User: The target is a pentapeptide repeat-containing protein from an unclassified Moorena, possibly just one domain of it.

Target sequence: MRKTNLSYAQLSHAQLSYGDLSGSELSYAQLRHVDLTNADLSQTNMMGTNLFGSNLHKANVQGAKFWYNAVLPDQIKPELEQRGAIFIVNG

Starting antibody Fv, with each chain numbered sequentially: VH: QVQLQQSGAELARPGASVKLSCKATGYTFTSYNIQWVKQRPGQGMEWIGAIYPKNGNTRYTQKFKGKATLTADKSSSTAFMQLRSLASEDSAVYYCARDSGQSGYQTLQYWGQGTTLTVSS VL: QAVVTQESALTTSPGETVTLTCRSSTGAITEEDGVNWVQEKPDHLFTGLIGGTSNRLPGVPARFSGSLIGDKAALTITGAQTEDEAIYFCALSGDDDHVFGGGTKLTVL

A model of the two together, with the target as the first chain:
């Protein structure tokens, strides 16, 4: 699923462990309660995604782009930044 | 400053189609979704759907699938909503609204002034 | 399908704290519902205030705050001002849509 256009995709509760989503357009996708363990999310557009309750353990997020107040699993934002995710402020 | 300028009032016959416009200024049109909302007295407000102008992808509430078609023209920074097979229940004020770009909850930060559609009986 | 209920009207005075509430017919409102609060002033002038239950949108005065109180979502105006006289809508974020309340008319006298 690399470099795929998935804007507004309904993927909540999906099992995407070890999935290769690198370079994909995921803006406004619904990804609630998704297993993304070990998934490749590098260079994705994650702006507007809803990741409530999802599992991002060991996911590759290098260069993934999020809105600053992105909907994420509790308390994971600093770890994602450390893994190279980019949080973007818009006015 | 962000502005959403909607097209003027529409009067239509049952069974016709109408295309409403929402011209965006003051920001990068392709960076934010545009959402559409219907308001009728006594029926409250209903979310219709949204479009991401960068790639044209859309999302619709089930009620409006087949009724509404959302499009966007990047060159004019304008979003459109076409309503088909008009009936009296389609008489309403229709708003476009822009996401805040803050989260994934599809916020409704900036709103157009609304377009009144009247479907004559 | 959820029915979202708000007070039909509330009255307050300048300088007072007032709390508007939002209730769902399907159960307790939680953080996952990502509640929006929207203000409508005369002549269909709509502005977003709160997203994600408690996140004040850019440019919104600090006197507006969003929270969860018990099973309800709440919009609190701390130190109400005369220009806050308006209709306030809450909306719950679903998978496919927003579900709006009927709106609360706030009068500031």
């Amino acid at each position: 699923m690399r470099k795929t256009n998935l804007s507004y995709a309904q993927l909540s509760h999906a099992q995407l462990s070890y999935g290769d989503l690198s370079g994909s357009e995921l803006s406004y996708a619904q990804l609630r309660h998704v297993d993304l363990t070990n998934a490749d999310l590098s260079q994705t557009n994650m702006m507007g995604t809803n990741l409530f309750g999802s599992n991002l353990h060991k996911a590759n997020v290098q260069g993934a782009k999020f809105w600053y107040n992105a909907v994420l699993p509790d308390q994971i934002k600093p770890e994602l930044e450390q893994r190279g995710a980019i949080f973007i402020v818009n006015g | 400053q962000v502005q959403l300028q909607q097209s003027g009032a529409e009067l239509a016959r049952p069974g016709a189609s109408v295309k409403l416009s929402c011209k965006a200024t003051g920001y990068t049109f392709t960076s934010y979704n545009i959402q559409w909302v219907k308001q009728r007295p006594g029926q409250g407000m209903e979310w219709i759907g949204a479009i991401y102008p960068k790639n044209g992808n859309t999302r619709y509430t089930q009620k409006f699938k087949g009724k509404a078609t959302l499009t966007a023209d990047k060159s004019s920074s304008t979003a459109f909503m076409q309503l088909r097979s008009l009936a009296s229940e389609d008489s309403a004020v229709y708003y476009c609204a822009r996401d805040s770009g803050q989260s994934g909850y599809q916020t409704l930060q900036y709103w157009g002034q609304g377009t009144t559609l009247t479907v004559s009986s | 399908q959820a029915v979202v209920t708000q007070e039909s009207a509330l009255t307050t005075s300048p300088g007072e704290t007032v709390t508007l509430t939002c209730r769902s017919s399907t159960g307790a409102i939680t953080e996952e519902d990502g509640v929006n609060w929207v203000q409508e002033k005369p002549d269909h002038l709509f502005t977003g205030l709160i997203g994600g239950t408690s996140n004040r949108l850019p440019g919104v005065p600090a006197r507006f705050s969003g929270s969860l109180i018990g099973d309800k979502a709440a919009l609190t105006i701390t130190g109400a001002q005369t220009e806050d006289e308006a209709i306030y809508f809450c909306a719950l974020s679903g998978d496919d849509d927003h579900v709006f309340g009927g709106g609360t008319k706030l009068t500031v006298l």

Advisor: All structures and binding changes here are computed predictions, not measurements.

User: The first round is heavy Gly101→Ile + Ser103→Met, in CDR-H3. Gly101 grazes target Trp67 and Asn90, while Ser103 grazes target Gly48, Trp67, Asn69 and Val71. What happens?

Advisor: The pair is predicted to impair binding, so the starting antibody remains the working design. Met103 rests against target Asn69, but Ile101 only brushes Trp67. Light Asp96 gains a hydrogen bond to target Gln30, while backbone bonds from heavy Gln102 to target Asn69 and light Asp95 to target Gln10 disappear. The loops may shift unfavorably, though neither mutation can be singled out.

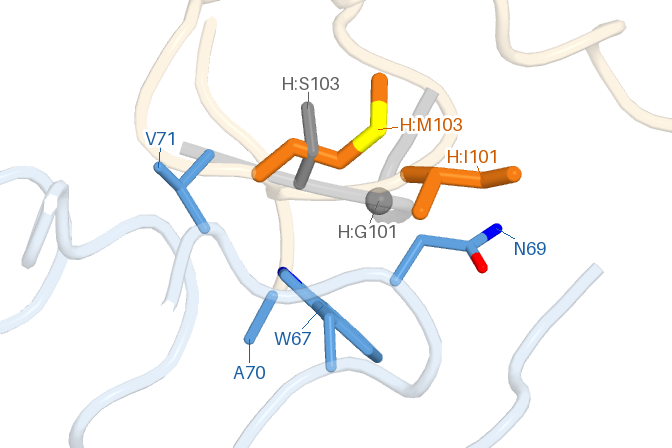
Heavy Gly101→Ile + Ser103→Met near target Trp67, Asn69 and Val71, with old side chains gray, new ones orange and target residues blue. Here and below, any dashes link polar atoms that lie close in one sampled model; the discussion ignores those that don't recur across predictions.

User: What about heavy Ser103→Asn alone, replacing that same lightly touching serine?

Advisor: It is a large predicted loss and is dropped. The model cannot place the antibody confidently, and the serine's faint contacts do not explain why.

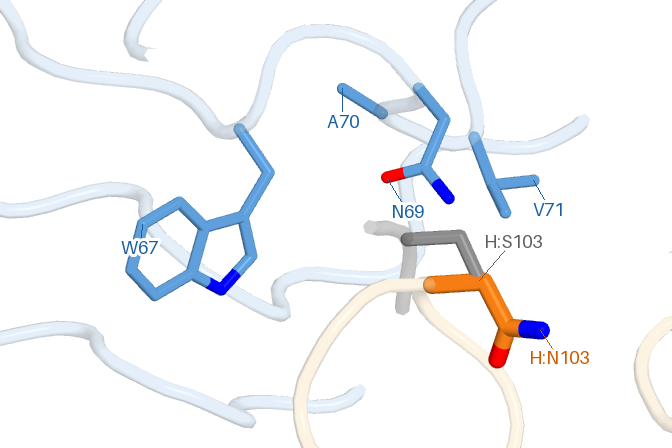
Heavy Ser103→Asn beside target Trp67, Asn69 and Val71.

User: Next is heavy Gly101→Phe + light Asp95→Ser. Gly101 skims target Trp67 and Asn90. Asp95 forms a salt bridge with target Arg32 and a backbone hydrogen bond to Gln10.

Advisor: This is predicted to be severely damaging and is discarded. No reliable complex emerges. Serine lacks the charge for the salt bridge, and phenylalanine may restrict a loop that needs glycine's flexibility; either could be responsible.

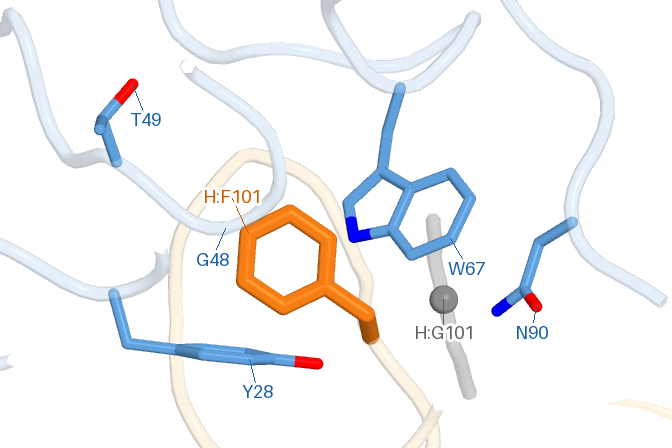
Heavy Gly101→Phe near target Tyr28, Trp67 and Asn90.

User: And heavy Asn57→Met + light Asp95→Tyr? Asn57 lies against target Ser7, hydrogen bonding to its backbone and to Asn5. Asp95 pairs with target Arg32.

Advisor: Another large predicted loss, so the working design stands. The binding arrangement is uncertain, but methionine cannot reproduce the amide's hydrogen bonds and tyrosine is uncharged, so two polar anchors probably go at once.

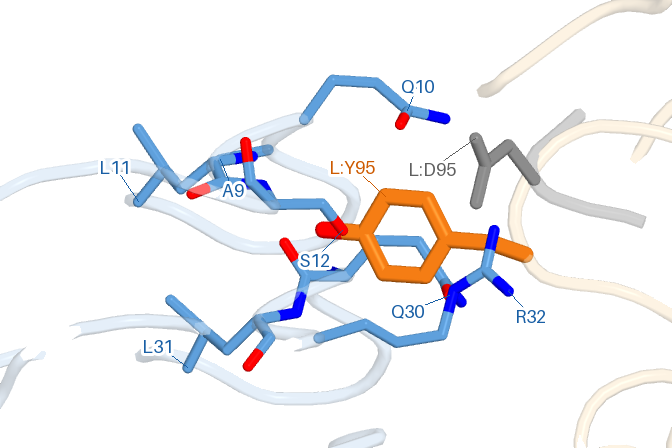
Light Asp95→Tyr, laid onto the earlier design's pose, near target Gln10, Ser12 and Arg32.

User: How does heavy Tyr32→Glu + Asn33→Tyr fare? Tyr32 just reaches target Tyr28 and Asn90. Asn33 hydrogen bonds to target Tyr8 and, through its backbone, to Tyr28, which it also leans on.

Advisor: The pair is predicted to be tolerated, with no advantage, and is not kept. Glu32 hydrogen bonds to target Tyr28, and Tyr33 fits against both target tyrosines without Asn33's bonds. Heavy Arg59 gains bonds to their backbones, while heavy Asn55 and Asn57 lose some contact with target Ser7. The exchanges seem to cancel.

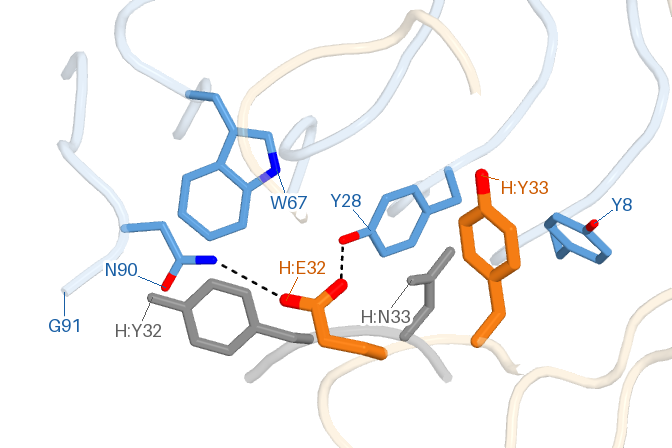
Heavy Tyr32→Glu + Asn33→Tyr beside target Tyr8 and Tyr28.

User: Consider heavy Gln106→Gly + light Glu32→Asp. Gln106 brushes target Tyr8 and Gln30. Glu32 lies against target Arg32 and Phe52, with a salt bridge to the arginine and a hydrogen bond to His33.

Advisor: Binding is predicted to be greatly impaired, and both are left behind. The complex is too uncertain to read. Aspartate keeps the charge but may be too short to reach, while glycine could loosen CDR-H3.

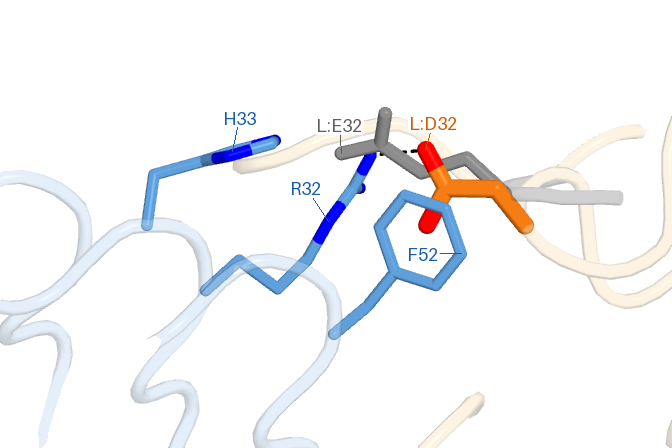
Light Glu32→Asp near target Arg32, His33 and Phe52.

User: What of heavy Ser103→Phe + light Asp95→Glu? The serine sits loosely by target Asn69, and the aspartate engages target Arg32 and Gln10.

Advisor: Predicted binding is about unchanged, so neither is adopted. Phe103 settles against target Asn69. Glu95 lies along target Arg32 and preserves the salt bridge, without the bond to Gln10. This suggests that charge matters more than length at light 95, and that heavy 103 can accommodate bulk.

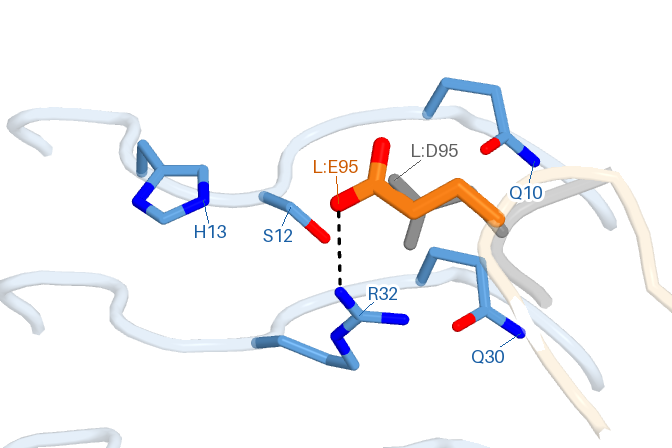
Light Asp95→Glu near target Gln10 and Arg32.

User: Now heavy Asn33→Arg + Gly104→Glu. Asn33 bonds to target Tyr8 and Tyr28, and Gly104 skims target Gln30, Gly48, Thr49, Asn50 and Val71.

Advisor: The combination is predicted to be highly damaging and is rejected. It yields no trustworthy structure. Both mutations bring long, charged side chains to uncharged patches, where shedding water may be costly.

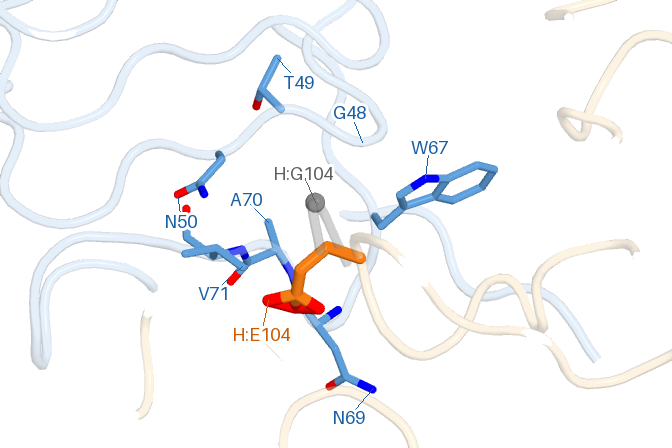
Heavy Gly104→Glu near target Gly48, Thr49, Asn50 and Val71.

User: How about heavy Tyr32→Asn + Tyr105→Phe? Tyr32 has faint contact with target Tyr28 and Asn90, and Tyr105 rests on target Val71.

Advisor: These are predicted to be tolerated, and the working design stays as it is. Asn32 only grazes target Tyr28, Trp67 and Asn90. Phe105 still meets Val71, a nonpolar contact that presumably needs no hydroxyl.

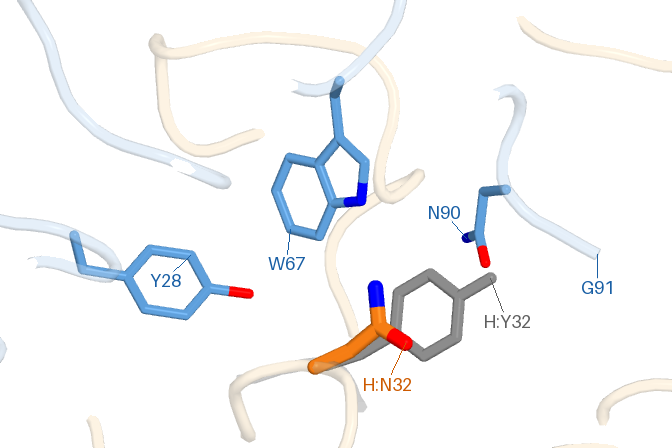
Heavy Tyr32→Asn near target Tyr28, Trp67 and Asn90.

User: And heavy Asn55→Tyr + Asn57→Trp, in CDR-H2? Both asparagines hydrogen bond to target Ser7, and Asn57 also bonds to target Asn5.

Advisor: A steep predicted loss rules them out. No dependable binding geometry appears. Large rings probably cannot replace the short hydrogen bonds of two compact amides.

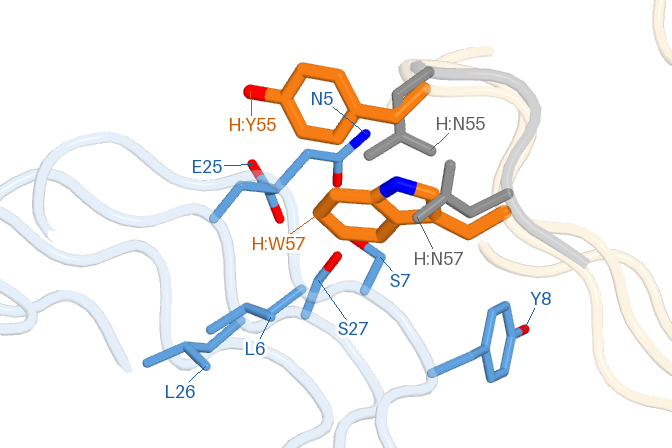
Heavy Asn55→Tyr + Asn57→Trp, laid onto the earlier design's pose, near target Asn5, Ser7 and Tyr8.

User: Next comes heavy Tyr32→Leu + Ser103→Asn. Tyr32 brushes target Tyr28 and Asn90; Ser103 brushes target Gly48, Trp67, Asn69 and Val71.

Advisor: This is predicted to be advantageous, and the pair enters the working design. Leu32 nestles against target Trp67, while Asn103 keeps the serine's faint contacts. Heavy Ser100 gains a backbone hydrogen bond to target Asn90, and light Asp95 loses its bond to Gln10. Since Asn103 alone fared badly, leucine's nonpolar fit against the tryptophan is the likelier cause, though Leu32 is not tested alone.

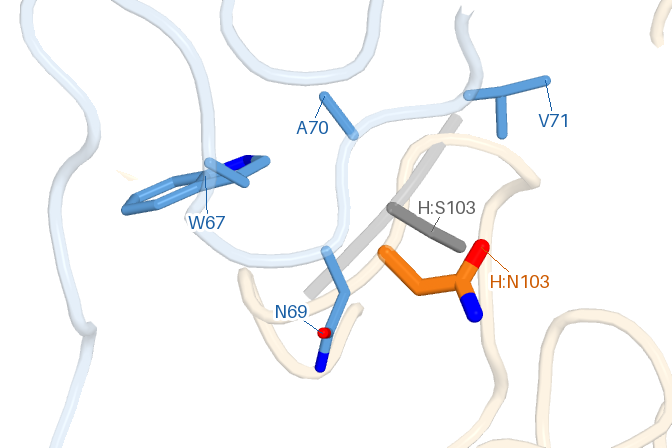
Heavy Ser103→Asn near target Trp67, Asn69 and Val71.

User: On that background, what does heavy Gly104→Leu do? The glycine lightly touches target Gly48, Thr49, Asn50, Asn69 and Val71.

Advisor: It is predicted to impair binding, so glycine stays. Leu104 presses against target Asn69, but heavy Gln102 loses its backbone bond to that residue and heavy Tyr105 leaves target Val71. A side chain here seems to displace its neighbors.

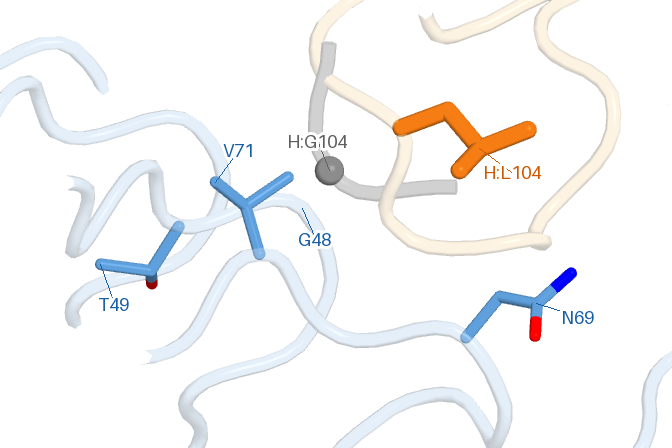
Heavy Gly104→Leu near target Asn69 and Val71.

User: What about heavy Asn55→His + Asn57→Tyr? At this point Asn55 rests against target Asn5 and bonds to Ser7, while Asn57 lies on Ser7 and bonds to its backbone.

Advisor: The result is a large predicted loss, and both asparagines remain. His55 hydrogen bonds to target Asn5, and Tyr57 covers Asn5, Ser7 and Tyr8. However, both bonds to Ser7 vanish, as does heavy Tyr52's bond to target Asn45. Broader contact apparently cannot replace this polar network.

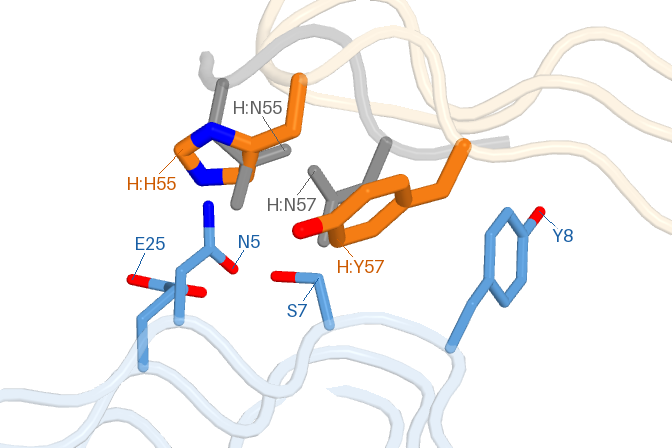
Heavy Asn55→His + Asn57→Tyr beside target Asn5, Ser7 and Tyr8.

User: And heavy Ser31→Pro, in CDR-H1? The serine only grazes target Trp67.

Advisor: Proline is predicted to improve binding and joins the working design. Its ring sits against target Trp67. Heavy Tyr105 moves from target Val71 to Tyr28 and Gln30, hydrogen bonding to Tyr28's backbone. Bonds from heavy Gln102 to target Asn69 and light Asp96 to target Gln10 are lost. Proline often pairs well with aromatic rings and may also stiffen the loop.

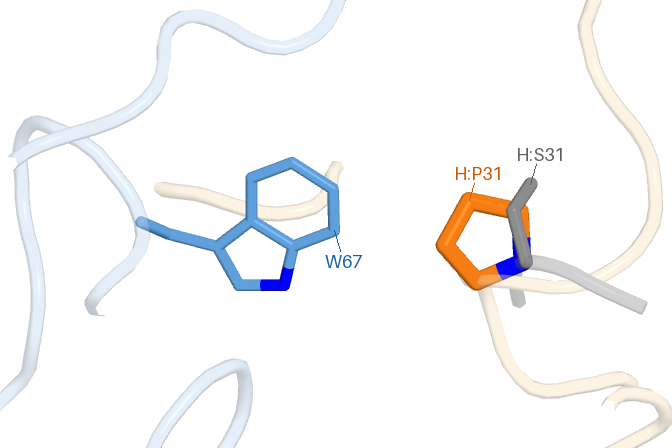
Heavy Ser31→Pro beside target Trp67.

User: Now heavy Ala50→Glu + Tyr105→Leu. Ala50 touches target Tyr8. Tyr105 bonds to target Tyr28's backbone and lies across Tyr28, Gln30, Gly48, Thr49 and Asn50.

Advisor: The pair is predicted to be very damaging and is set aside. Glu50 still meets target Tyr8, but Leu105 reaches only Asn50 and Val71. Despite some new contacts elsewhere, heavy Pro31 leaves target Trp67 and light Glu32 loses hydrogen bonds to target Arg32 and His33. The missing tyrosine, the added charge or both may unsettle the fit.

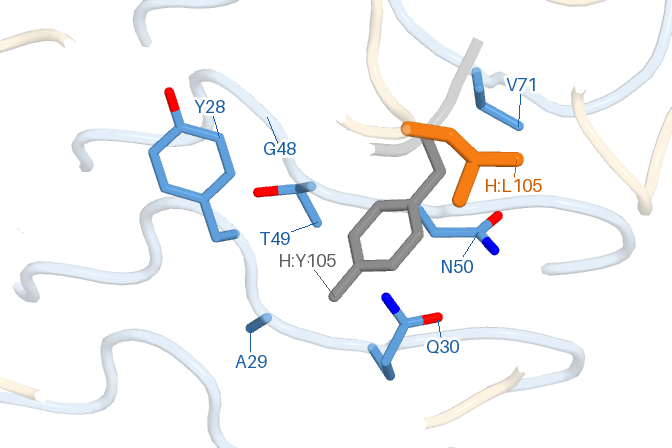
Heavy Tyr105→Leu near target Tyr28, Gln30, Asn50 and Val71.

User: What does heavy Asn57→Gln do? The asparagine currently rests on target Ser7, bonding to its backbone and to Asn5.

Advisor: Predicted binding falls sharply, so Asn57 is retained. Gln57 touches target Ser7 and Tyr8 but makes neither hydrogen bond. Heavy Pro31 loses target Trp67, and heavy Tyr105 returns from Tyr28 to Val71. One extra carbon probably puts the amide out of register.

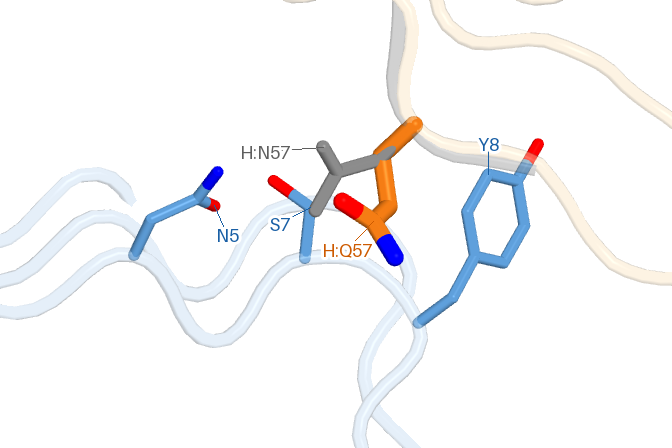
Heavy Asn57→Gln near target Asn5, Ser7 and Tyr8.

User: Which design is best overall, and what does this target want?

Advisor: The best carries heavy Ser31→Pro + Tyr32→Leu + Ser103→Asn, a large predicted gain over the start, with a confidently modelled interface.

Final sequence: VH: QVQLQQSGAELARPGASVKLSCKATGYTFTPLNIQWVKQRPGQGMEWIGAIYPKNGNTRYTQKFKGKATLTADKSSSTAFMQLRSLASEDSAVYYCARDSGQNGYQTLQYWGQGTTLTVSS VL: QAVVTQESALTTSPGETVTLTCRSSTGAITEEDGVNWVQEKPDHLFTGLIGGTSNRLPGVPARFSGSLIGDKAALTITGAQTEDEAIYFCALSGDDDHVFGGGTKLTVL

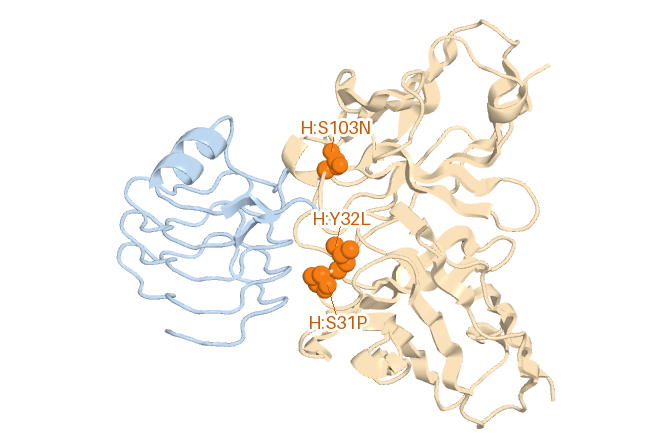
The final complex, with the target pale blue, the antibody pale orange and side chains that differ from the start as orange spheres.

The predictions favor compact, nonpolar side chains at heavy 31 and 32, against target Trp67. Target Tyr8 and Tyr28 anchor the middle, meeting heavy Asn33 and Tyr52, with Ala50 and Arg59 on Tyr8, and Asp99 and Tyr105 on Tyr28. Target Asn5 and Ser7 suit short amides at heavy 55 and especially 57, while nearby heavy Lys54 pairs with target Glu25. Target Arg32 favors acidic partners: glutamate at light 32, and aspartate or glutamate at light 95.

The models argue against lengthening heavy Asn57 or adding bulk at Gly104. Evidence from paired mutations, which is less certain, also discourages replacing heavy Gly101, removing the charge at light 95, and putting charged residues at heavy 33 or 50.